Supplementary Note: Stepwise Redesign of a Three-Helix Minibinder Against a Putative Bacterial Phosphoglycerate Mutase

The site posed a mixed chemical problem. Greasy and aromatic side chains lay beside several acidic ones, so a binder had to bury nonpolar surface without stranding charge, and had to satisfy exposed polar groups at the rim. The target was a bacterial protein annotated as a putative phosphoglycerate mutase, possibly one domain of it.

Target sequence: MSRLIFITHPEVKVDAAIPVTDWALSETGCRRAAGFARSDVVANVTNIWASAERKAQQTADFIAQRAGVPVQTNEHLGENDRSATGFLPPPEFEAAADSFFAQPDVSFRGWETARAAQGRIENAVRGIAAHHGTGDLAIVAHGAVGTLLYCAFKGLPISRAYDQPSQGHYWSAELSDLQPQHHWKPI

Starting binder, 68 residues: SVDALAEFMKEMLTPEQFAEIKKEYEKFKKEYNKNKGKMSEEEQKEFKRKFEEYMTSFLNRKQPWLVS

In silico complex, binder last:
Amino acid sequence: MSRLIFITHPEVKVDAAIPVTDWALSETGCRRAAGFARSDVVANVTNIWASAERKAQQTADFIAQRAGVPVQTNEHLGENDRSATGFLPPPEFEAAADSFFAQPDVSFRGWETARAAQGRIENAVRGIAAHHGTGDLAIVAHGAVGTLLYCAFKGLPISRAYDQPSQGHYWSAELSDLQPQHHWKPI
Amino acid sequence: SVDALAEFMKEMLTPEQFAEIKKEYEKFKKEYNKNKGKMSEEEQKEFKRKFEEYMTSFLNRKQPWLVS
């Protein structure tokens, strides 16, 4: 039956001179995305949506070249909005991530809350799925919102325990009921 | 460049994480300088590229929320 495949971008090339949203895939990230695009997992994709961020667009482009369809963009597929703080030192980032998941209704220093991000990603994905025709649907986005969506579709409490182990993973759900059939698998 | 990426990683890693990658960076510099006279220009570029990819992979693993 037709599936929703939720895909996170793989490794990125870090560039301190430009905004994070403009960072491109690294060489390793490109190799992983290209390999995934050739896999059986995305062989029946007929519809591709991605966040506006460059790394997500690049990941989606590999699948689009294989599938012969354009990438469509939805800004509401974006990662958790952390713009209120900018870059944080590594210990503060880890504490923020833990707090984000552990206190989903509380904003860390102006960040979008996990609850708000969950509502945002769920509304965007349900809207895309509702207008999707035949074949498989690919959504290319980000780890935090992907974990939040997984929790929503599985009926699980928001928890960092469900986060992806590293960049570049996917989970699949049946389009008929949006029930995930597995947790994060590497691309 | 290798040096520019290393400087950025110093800001974006804990002191412990940076100490780990700094050891590998110093090993890279020593090996590069020892052998660069024996390498073609293309081989020198490949040597640097492989180490840049190593540093990039390290950062993606240690700071996944930064790159998300």
């Amino acid at each position: 039956m037709s599936r929703l495949i939720f895909i996170t971008h793989p490794e990125v090339k870090v560039d301190a001179a430009i905004p994070v949203t403009d960072w491109a895939l690294s060489e390793t990230g490109c190799r992983r995305a290209a390999g995934f695009a050739r896999s059986d997992v995305v062989a029946n994709v007929t519809n591709i949506w991605a966040s506006a961020e460059r790394k997500a667009q690049q990941t989606a482009d590999f699948i689009a070249q294989r599938a012969g369809v354009p990438v469509q963009t939805n800004e509401h597929l974006g990662e958790n909005d952390r713009s209120a703080t900018g870059f944080l030192p590594p210990p503060e980032f880890e504490a923020a991530a833990d707090s984000f998941f552990a206190q989903p209704d509380v904003s860390f220093r102006g960040w979008e809350t996990a609850r708000a991000a969950q509502g945002r990603i769920e509304n965007a994905v349900r809207g895309i799925a509702a207008h999707h025709g035949t074949g498989d649907l690919a959504i290319v986005a980000h780890g935090a919102v992907g974990t939040l969506l997984y929790c929503a579709f599985k009926g699980l409490p928001i928890s960092r325990a469900y986060d992806q182990p590293s960049q570049g993973h996917y989970w699949s759900a049946e389009l008929s009921d949006l029930q995930p059939q597995h947790h994060w698998k590497p691309i | 460049s290798v040096d520019a990426l290393a400087e950025f990683m110093k800001e974006m890693l804990t002191p412990e994480q940076f100490a780990e990658i700094k050891k590998e960076y110093e090993k890279f510099k020593k090996e590069y300088n020892k052998n660069k006279g024996k390498m073609s220009e293309e081989e020198q570029k490949e040597f640097k590229r492989k180490f840049e990819e190593y540093m990039t992979s390290f950062l993606n693993r240690k700071q996944p929320w930064l790159v998300s």

On the target, V12, V14, V20 and W23 formed one nonpolar patch, P90 and F93 another, and R82, A97, F100, W111 and A144 lined a pocket. Acidic E11, E27, E79 and E94 were spread among them. The starting binder met this surface with helix 1, helix 3 and its C-terminal loop, whose W65 occupied the pocket. The structures were computed, not measured, and so was every effect on binding, each being judged from how a structure prediction model rated the interface. Each mutant was built on the incumbent, the best design so far, and compared with it.

Mutant 1. The edit was Q63M, in the C-terminal loop of the binder, where Q63 rested against target P90. It was computed to be favorable, and Q63M was carried forward. M63 kept the P90 contact, while binder M12 also reached P90 and binder P64 and the backbone of W65 engaged target E94. A hydrogen bond from the S68 backbone to target K55 was lost. A nonpolar side chain probably suited the proline surface better than an amide.

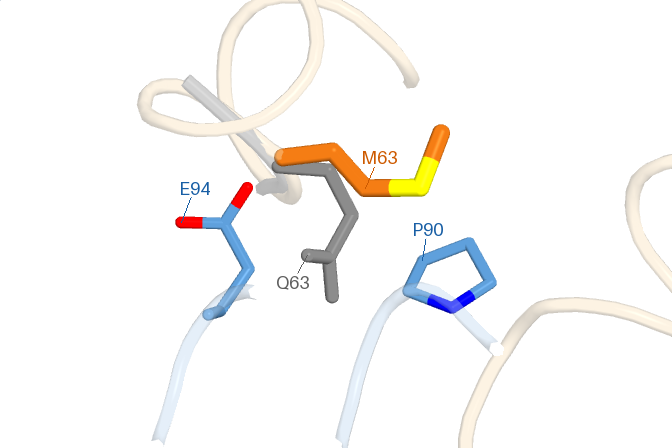
Close-up of Q63M with target P90 and E94; the old side chain is gray, the new one orange and the target's residues blue. Only one of the repeated predictions is pictured each time, with dashes for its possible hydrogen bonds; the description keeps to bonds found in a majority of the models.

Mutant 2. The edits were T56S, S57L and L66Y. In helix 3, T56 made faint contact with target V12, K13 and S26, and S57 with T28. In the loop, L66 lay against target W23, P90 and F93, and its backbone hydrogen-bonded to E94. Together the edits were computed to be strongly unfavorable, and the incumbent stood. The model could not place this binder with confidence, so no new contacts could be read and no single edit could be blamed.

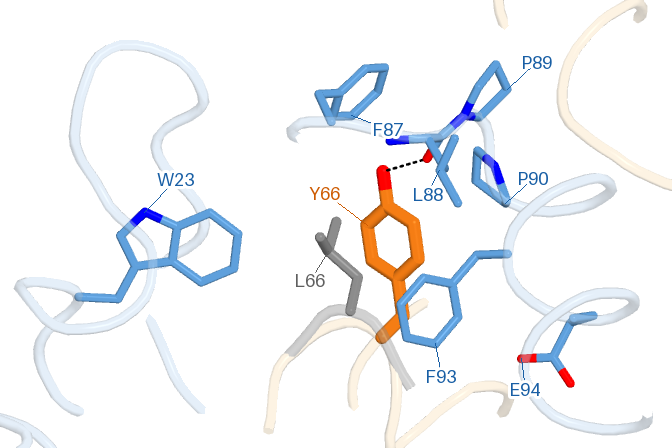
Close-up of L66Y, with target residues including W23, P90, F93 and E94.

Mutant 3. The edits were M9F and T56S. M9, in helix 1, had no lasting contact with the target; T56 had only its faint touches on target V12, K13 and S26. The pair was computed to be strongly unfavorable, so neither edit was kept. Again the predicted placement was too uncertain to interpret, and the contacts did not show which edit was responsible.

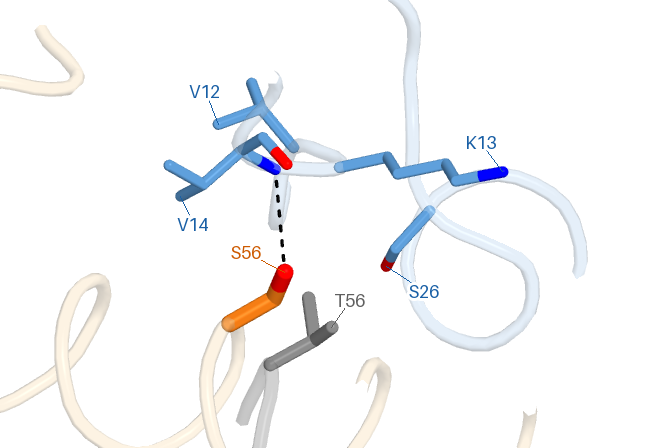
Close-up of T56S with target V12, K13, V14 and S26.

Mutant 4. The edits were K48E, T56S and L66Y. K48, in helix 3, did not touch the target; T56 and L66 had the contacts described for mutant 2. The combination was computed to be neutral, and the incumbent was retained. S56 now lay against target K13, and its side chain hydrogen-bonded to the backbone of V14. Y66 kept the contacts of L66 and added V20. E48 still touched nothing. Why these gains brought no net benefit was not evident from the contacts.

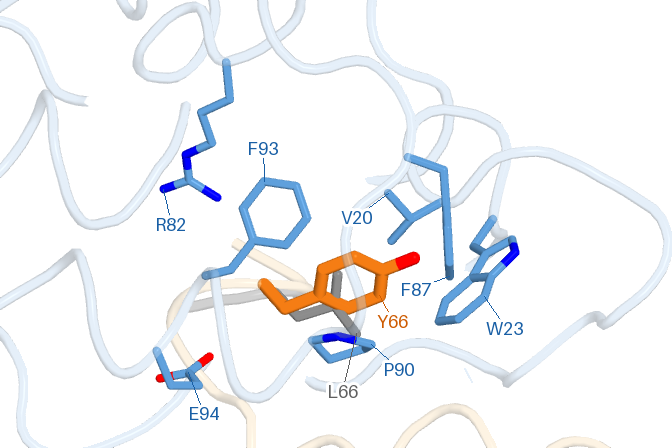
Close-up of L66Y, with target residues including V20, W23, P90, F93 and E94.

Mutant 5. The edit was M63R. In the incumbent, M63 sat against target P90, with acidic E94 nearby. The change was computed to be strongly unfavorable, and M63 stayed. No reliable placement resulted, so the expected attraction between arginine and E94 could not be checked. Polarity alone was an unlikely cause, since the starting design had carried glutamine here; the bulk and charge of arginine were likelier ones.

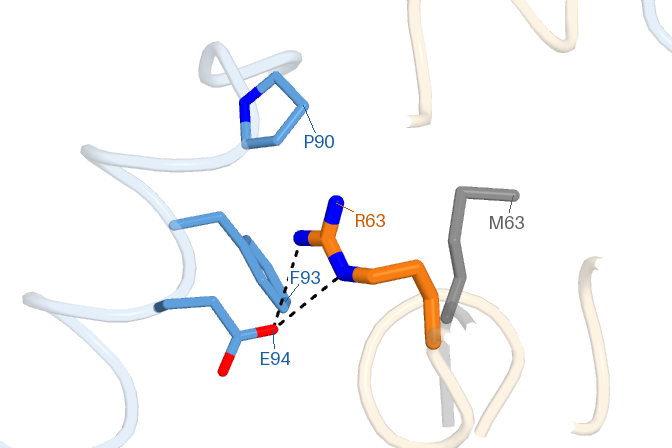
Close-up of M63R with target P90, F93 and E94.

Mutant 6. The edits were T56S, L59F and L66Y. T56 touched target V12, K13 and S26 faintly, L59 in helix 3 lay against V14, and L66 covered W23, P90 and F93. The set was computed to be strongly favorable, and all three edits were carried forward. F59 reached target V14, W23 and P90, Y66 added V20, and the S56 side chain hydrogen-bonded to the V14 backbone. Binder L5 and M9 also came to rest on V14. Mutant 4 had shared T56S and L66Y without gaining, which pointed to the larger aromatic surface of F59, although K48E in that mutant might have masked a benefit.

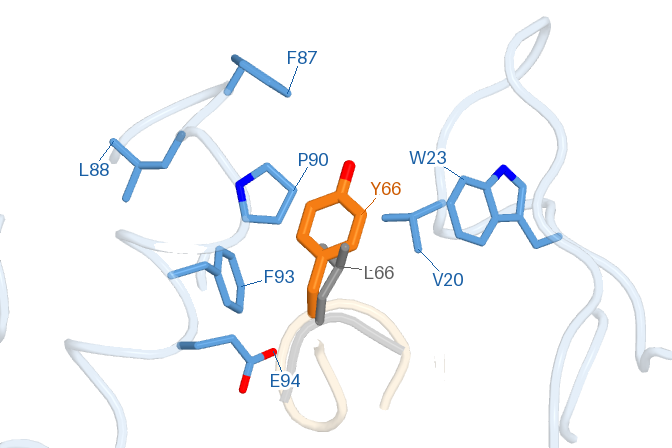
Close-up of L66Y, with target residues including V20, W23, P90, F93 and E94.

Mutant 7. The edit was S68H, at the C-terminal residue. The S68 side chain hydrogen-bonded to target E79 and to the backbone of G143, and its own backbone bonded to K55. The edit was computed to be unfavorable, and S68 was kept. H68 actually made more local contacts, including hydrogen bonds to target E79 and Q164, but the K55 bond disappeared, as did those from binder E53 to target T28. The larger ring may have fitted this end less easily than the small serine.

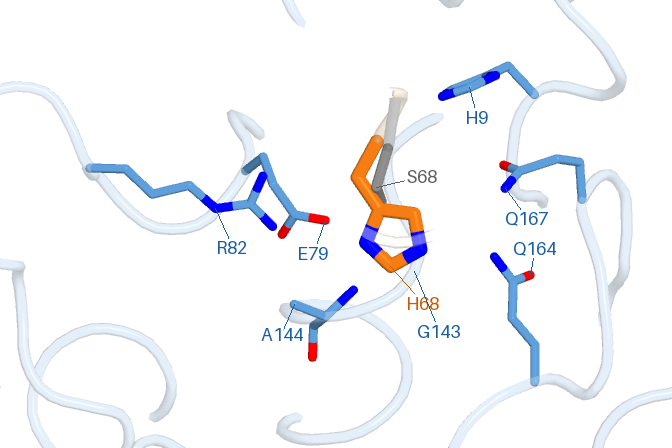
Close-up of S68H, with target residues including E79, G143, A144 and Q164.

Mutant 8. The edit was E26D, in helix 2, where E26 had no lasting contact with the target. It was computed to be neutral, and the incumbent was unchanged. D26 did not reach the target either. A shorter side chain of the same charge, away from the interface, would be expected to matter little.

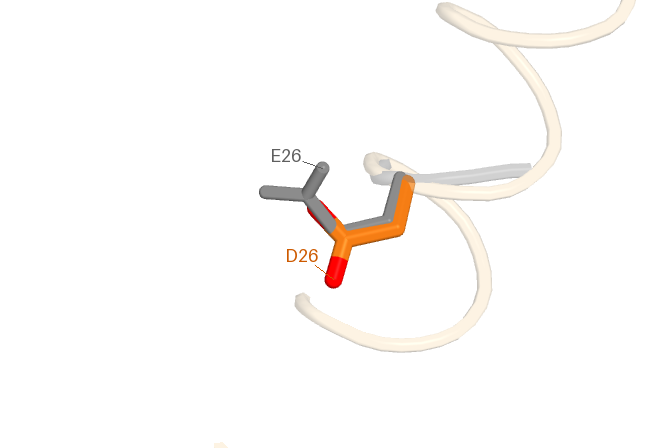
Close-up of E26D, with no target residue close enough to be drawn.

Mutant 9. The edits were F8I, N60H and K62Q. F8, in helix 1, covered target V14, A16 and W23. N60, in helix 3, lay against E11 and hydrogen-bonded through its side chain to the V12 backbone and through its own backbone to Q167. K62 grazed E94. The trio was computed to be strongly unfavorable, and none was adopted. The model gave no dependable placement, leaving the three edits inseparable.

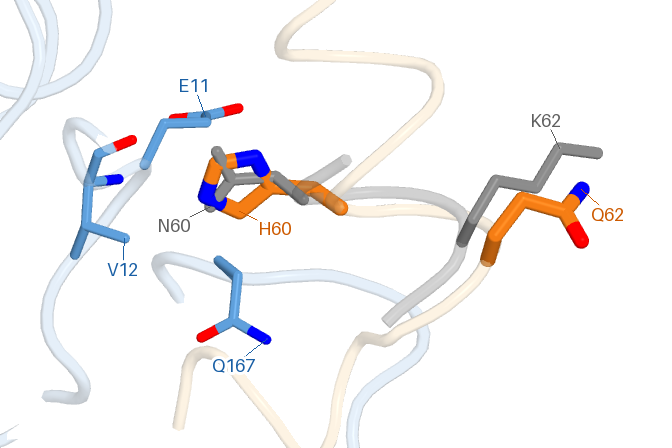
Close-up of N60H and K62Q with target E11, V12 and Q167.

Mutant 10. The edits were K27E, in helix 2, and S57D, in helix 3. Neither K27 nor S57 held a lasting contact with the target. The pair was computed to be neutral, and the incumbent remained. E27 of the binder stayed clear of the target, whereas D57 formed a hydrogen bond to target T28. That bond may have been offset by placing a negative charge in a region already holding target E11 and E27.

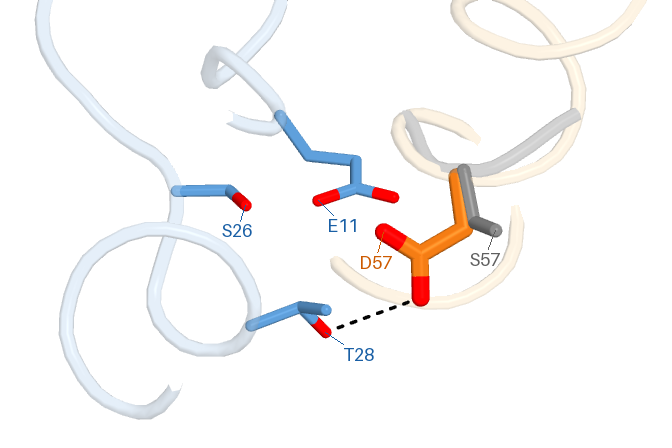
Close-up of S57D with target E11, S26 and T28.

Mutant 11. The edits were F8W, K62Q and Y66F. F8 covered target V14, A16 and W23; K62 grazed E94; Y66 lay against V20, W23, P90 and F93, with its backbone bonded to E94. The combination was computed to be strongly unfavorable, and the incumbent was kept. W8 touched the same residues as F8, and F66 lost only W23, but binder L5, M9 and S56 all came away from V14. These changes seemed modest beside so large an effect, and the edits could not be separated.

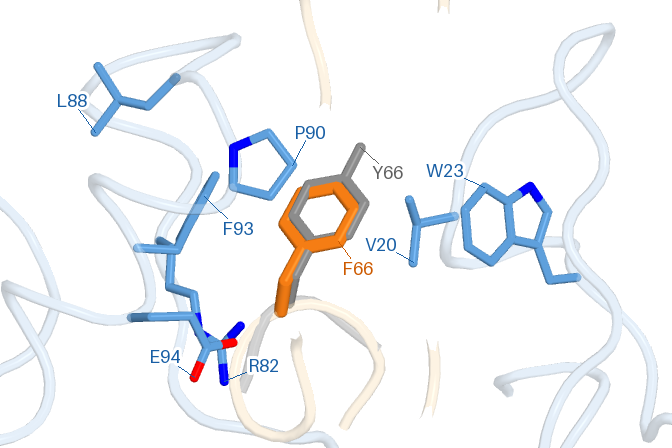
Close-up of Y66F, with target residues including V20, W23, P90, F93 and E94.

Mutant 12. The edit was A6L, in helix 1, at a position without lasting target contact. It was computed to be favorable, and A6L was carried forward. L6 did not touch the target, and a few contacts elsewhere were lost, including that of binder M9 with V14. The interface therefore did not explain the gain; a larger nonpolar side chain may have steadied the binder itself.

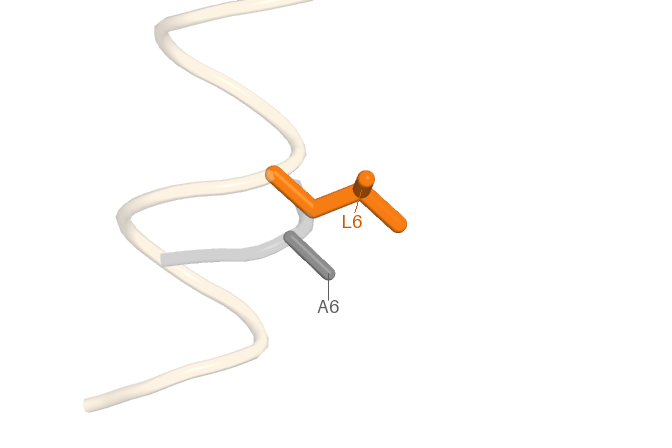
Close-up of A6L, with no target residue close enough to be drawn.

Mutant 13. The edit was E53A, in helix 3. Binder E53 lay against target E27, placing two negative charges close together. The edit was computed to be neutral, and E53 stayed. A53 no longer touched the target, while binder S57 gained a hydrogen bond to E11. Relief from the like charges may have balanced the lost contact.

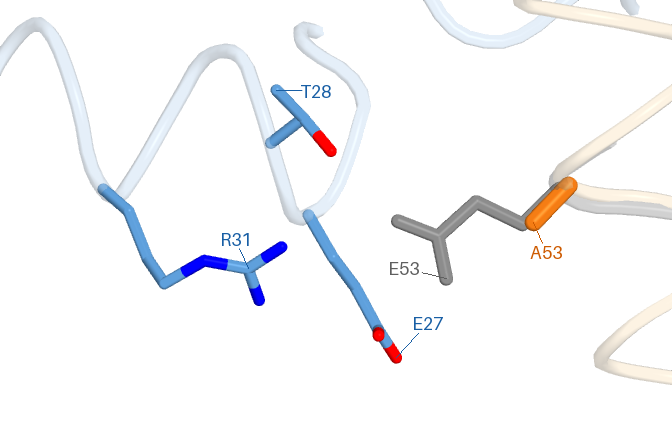
Close-up of E53A with target E27, T28 and R31.

Mutant 14. The edit was R49K, in helix 3, where R49 formed a salt bridge with target E27. It was computed to be neutral, and R49 was retained. K49 only brushed E27, and binder W65 lost its contacts with target F101 and A144. The retained positive charge near E27 may have limited the cost.

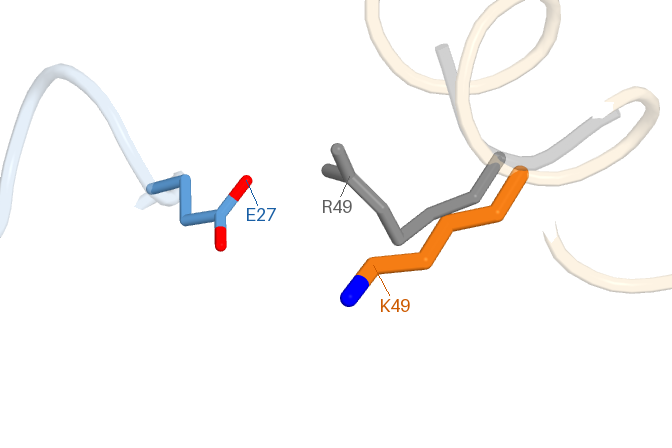
Close-up of R49K with target E27.

Mutant 15. The edit was Y66K. Y66 rested on target V20, W23, P89 and F93, and its backbone hydrogen-bonded to E94. The change was computed to be strongly unfavorable, and Y66 was kept. No trustworthy placement emerged. A charged, flexible lysine was probably a poor substitute for a side chain that covered nonpolar and aromatic surface.

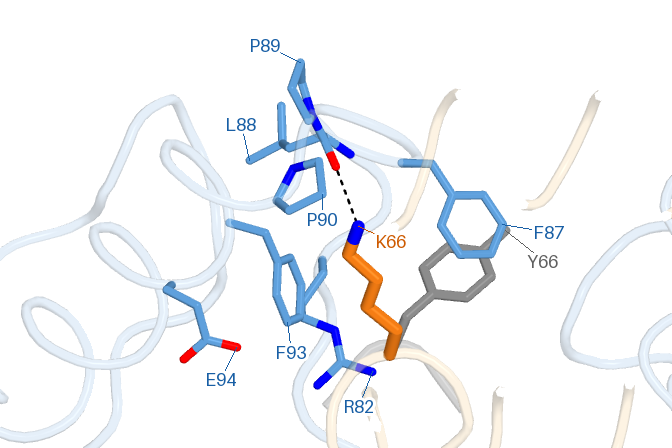
Close-up of Y66K, with target residues including P89, P90, F93 and E94.

Mutant 16. The edit was L5F, in helix 1, where L5 lay against target V14. It was computed to be unfavorable, and L5 was kept. F5 still met V14, and binder M12 and M63 both regained P90, so the contacts alone did not account for the loss. The bulkier ring may have been harder to accommodate.

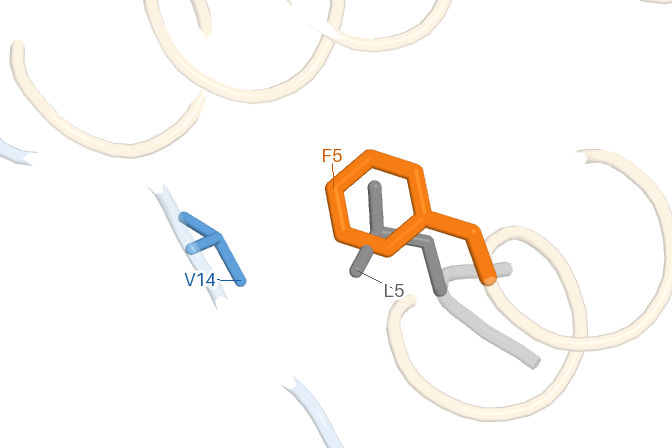
Close-up of L5F with target V14.

Mutant 17. The edits were L5M, in helix 1, and S57L, in helix 3. L5 touched target V14, and S57 had no lasting contact. The pair was computed to be favorable, and both edits were carried forward. M5 kept V14, and L57 covered parts of target E11 and T28. Binder E53 gained hydrogen bonds to S26 and to the T28 backbone, while S56 lost its packing against V14. The added nonpolar contact of L57 was a plausible contributor, but the edits were not tested apart.

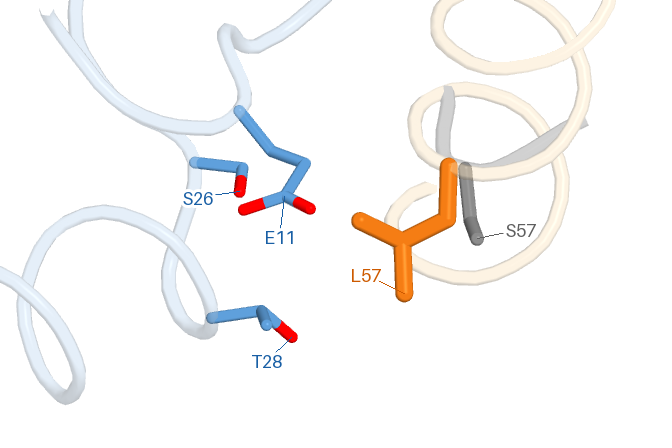
Close-up of S57L with target E11, S26 and T28.

The best design overall was mutant 17, which combined L5M, A6L, T56S, S57L, L59F, Q63M and L66Y. Its predicted improvement over the starting design was large, and its interface was modelled with confidence.

Final binder: SVDAMLEFMKEMLTPEQFAEIKKEYEKFKKEYNKNKGKMSEEEQKEFKRKFEEYMSLFFNRKMPWYVS

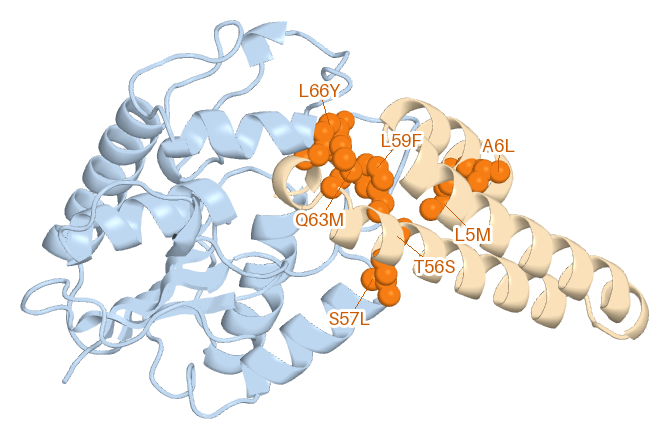
The whole final complex, with the target pale blue, the binder pale orange and the side chains that differ from the start shown as orange spheres.

What this target wanted from a binder, according to the predictions, was a nonpolar core with a polar rim. Position 66 favored a broad aromatic side chain over V20, W23 and F93: tyrosine appeared in the strongly favorable set, and lysine alone was strongly unfavorable. Phenylalanine there was tried only among other edits and remained unresolved. Position 59 probably favored phenylalanine against V14 and W23. Position 63 favored uncharged methionine beside P90 and E94, and arginine was best avoided.

In helix 1, F8 covered V14, A16 and W23. Isoleucine and tryptophan there appeared only in strongly unfavorable combinations, so keeping phenylalanine was the cautious choice. Position 5 favored a flexible nonpolar side chain over phenylalanine, though methionine's own share was not isolated. Leucine at position 6 helped without touching the target, a reminder that residues outside the interface can matter.

Position 57 depended on context: leucine belonged to one strongly unfavorable set and one favorable pair. At position 56, serine could bond to the V14 backbone, but its separate effect was unknown.

At the rim, a small serine at position 68 was favored over histidine near E79 and G143. A positive charge at position 49 suited E27, with arginine and lysine computed as equivalent. Glutamate at position 53 was not essential in the background where alanine replaced it. W65 filled the pocket formed by R82, A97, F100, W111 and A144, and N60 bonded to the V12 backbone; W65 was never varied and N60 only in company, so keeping both was prudent rather than proven.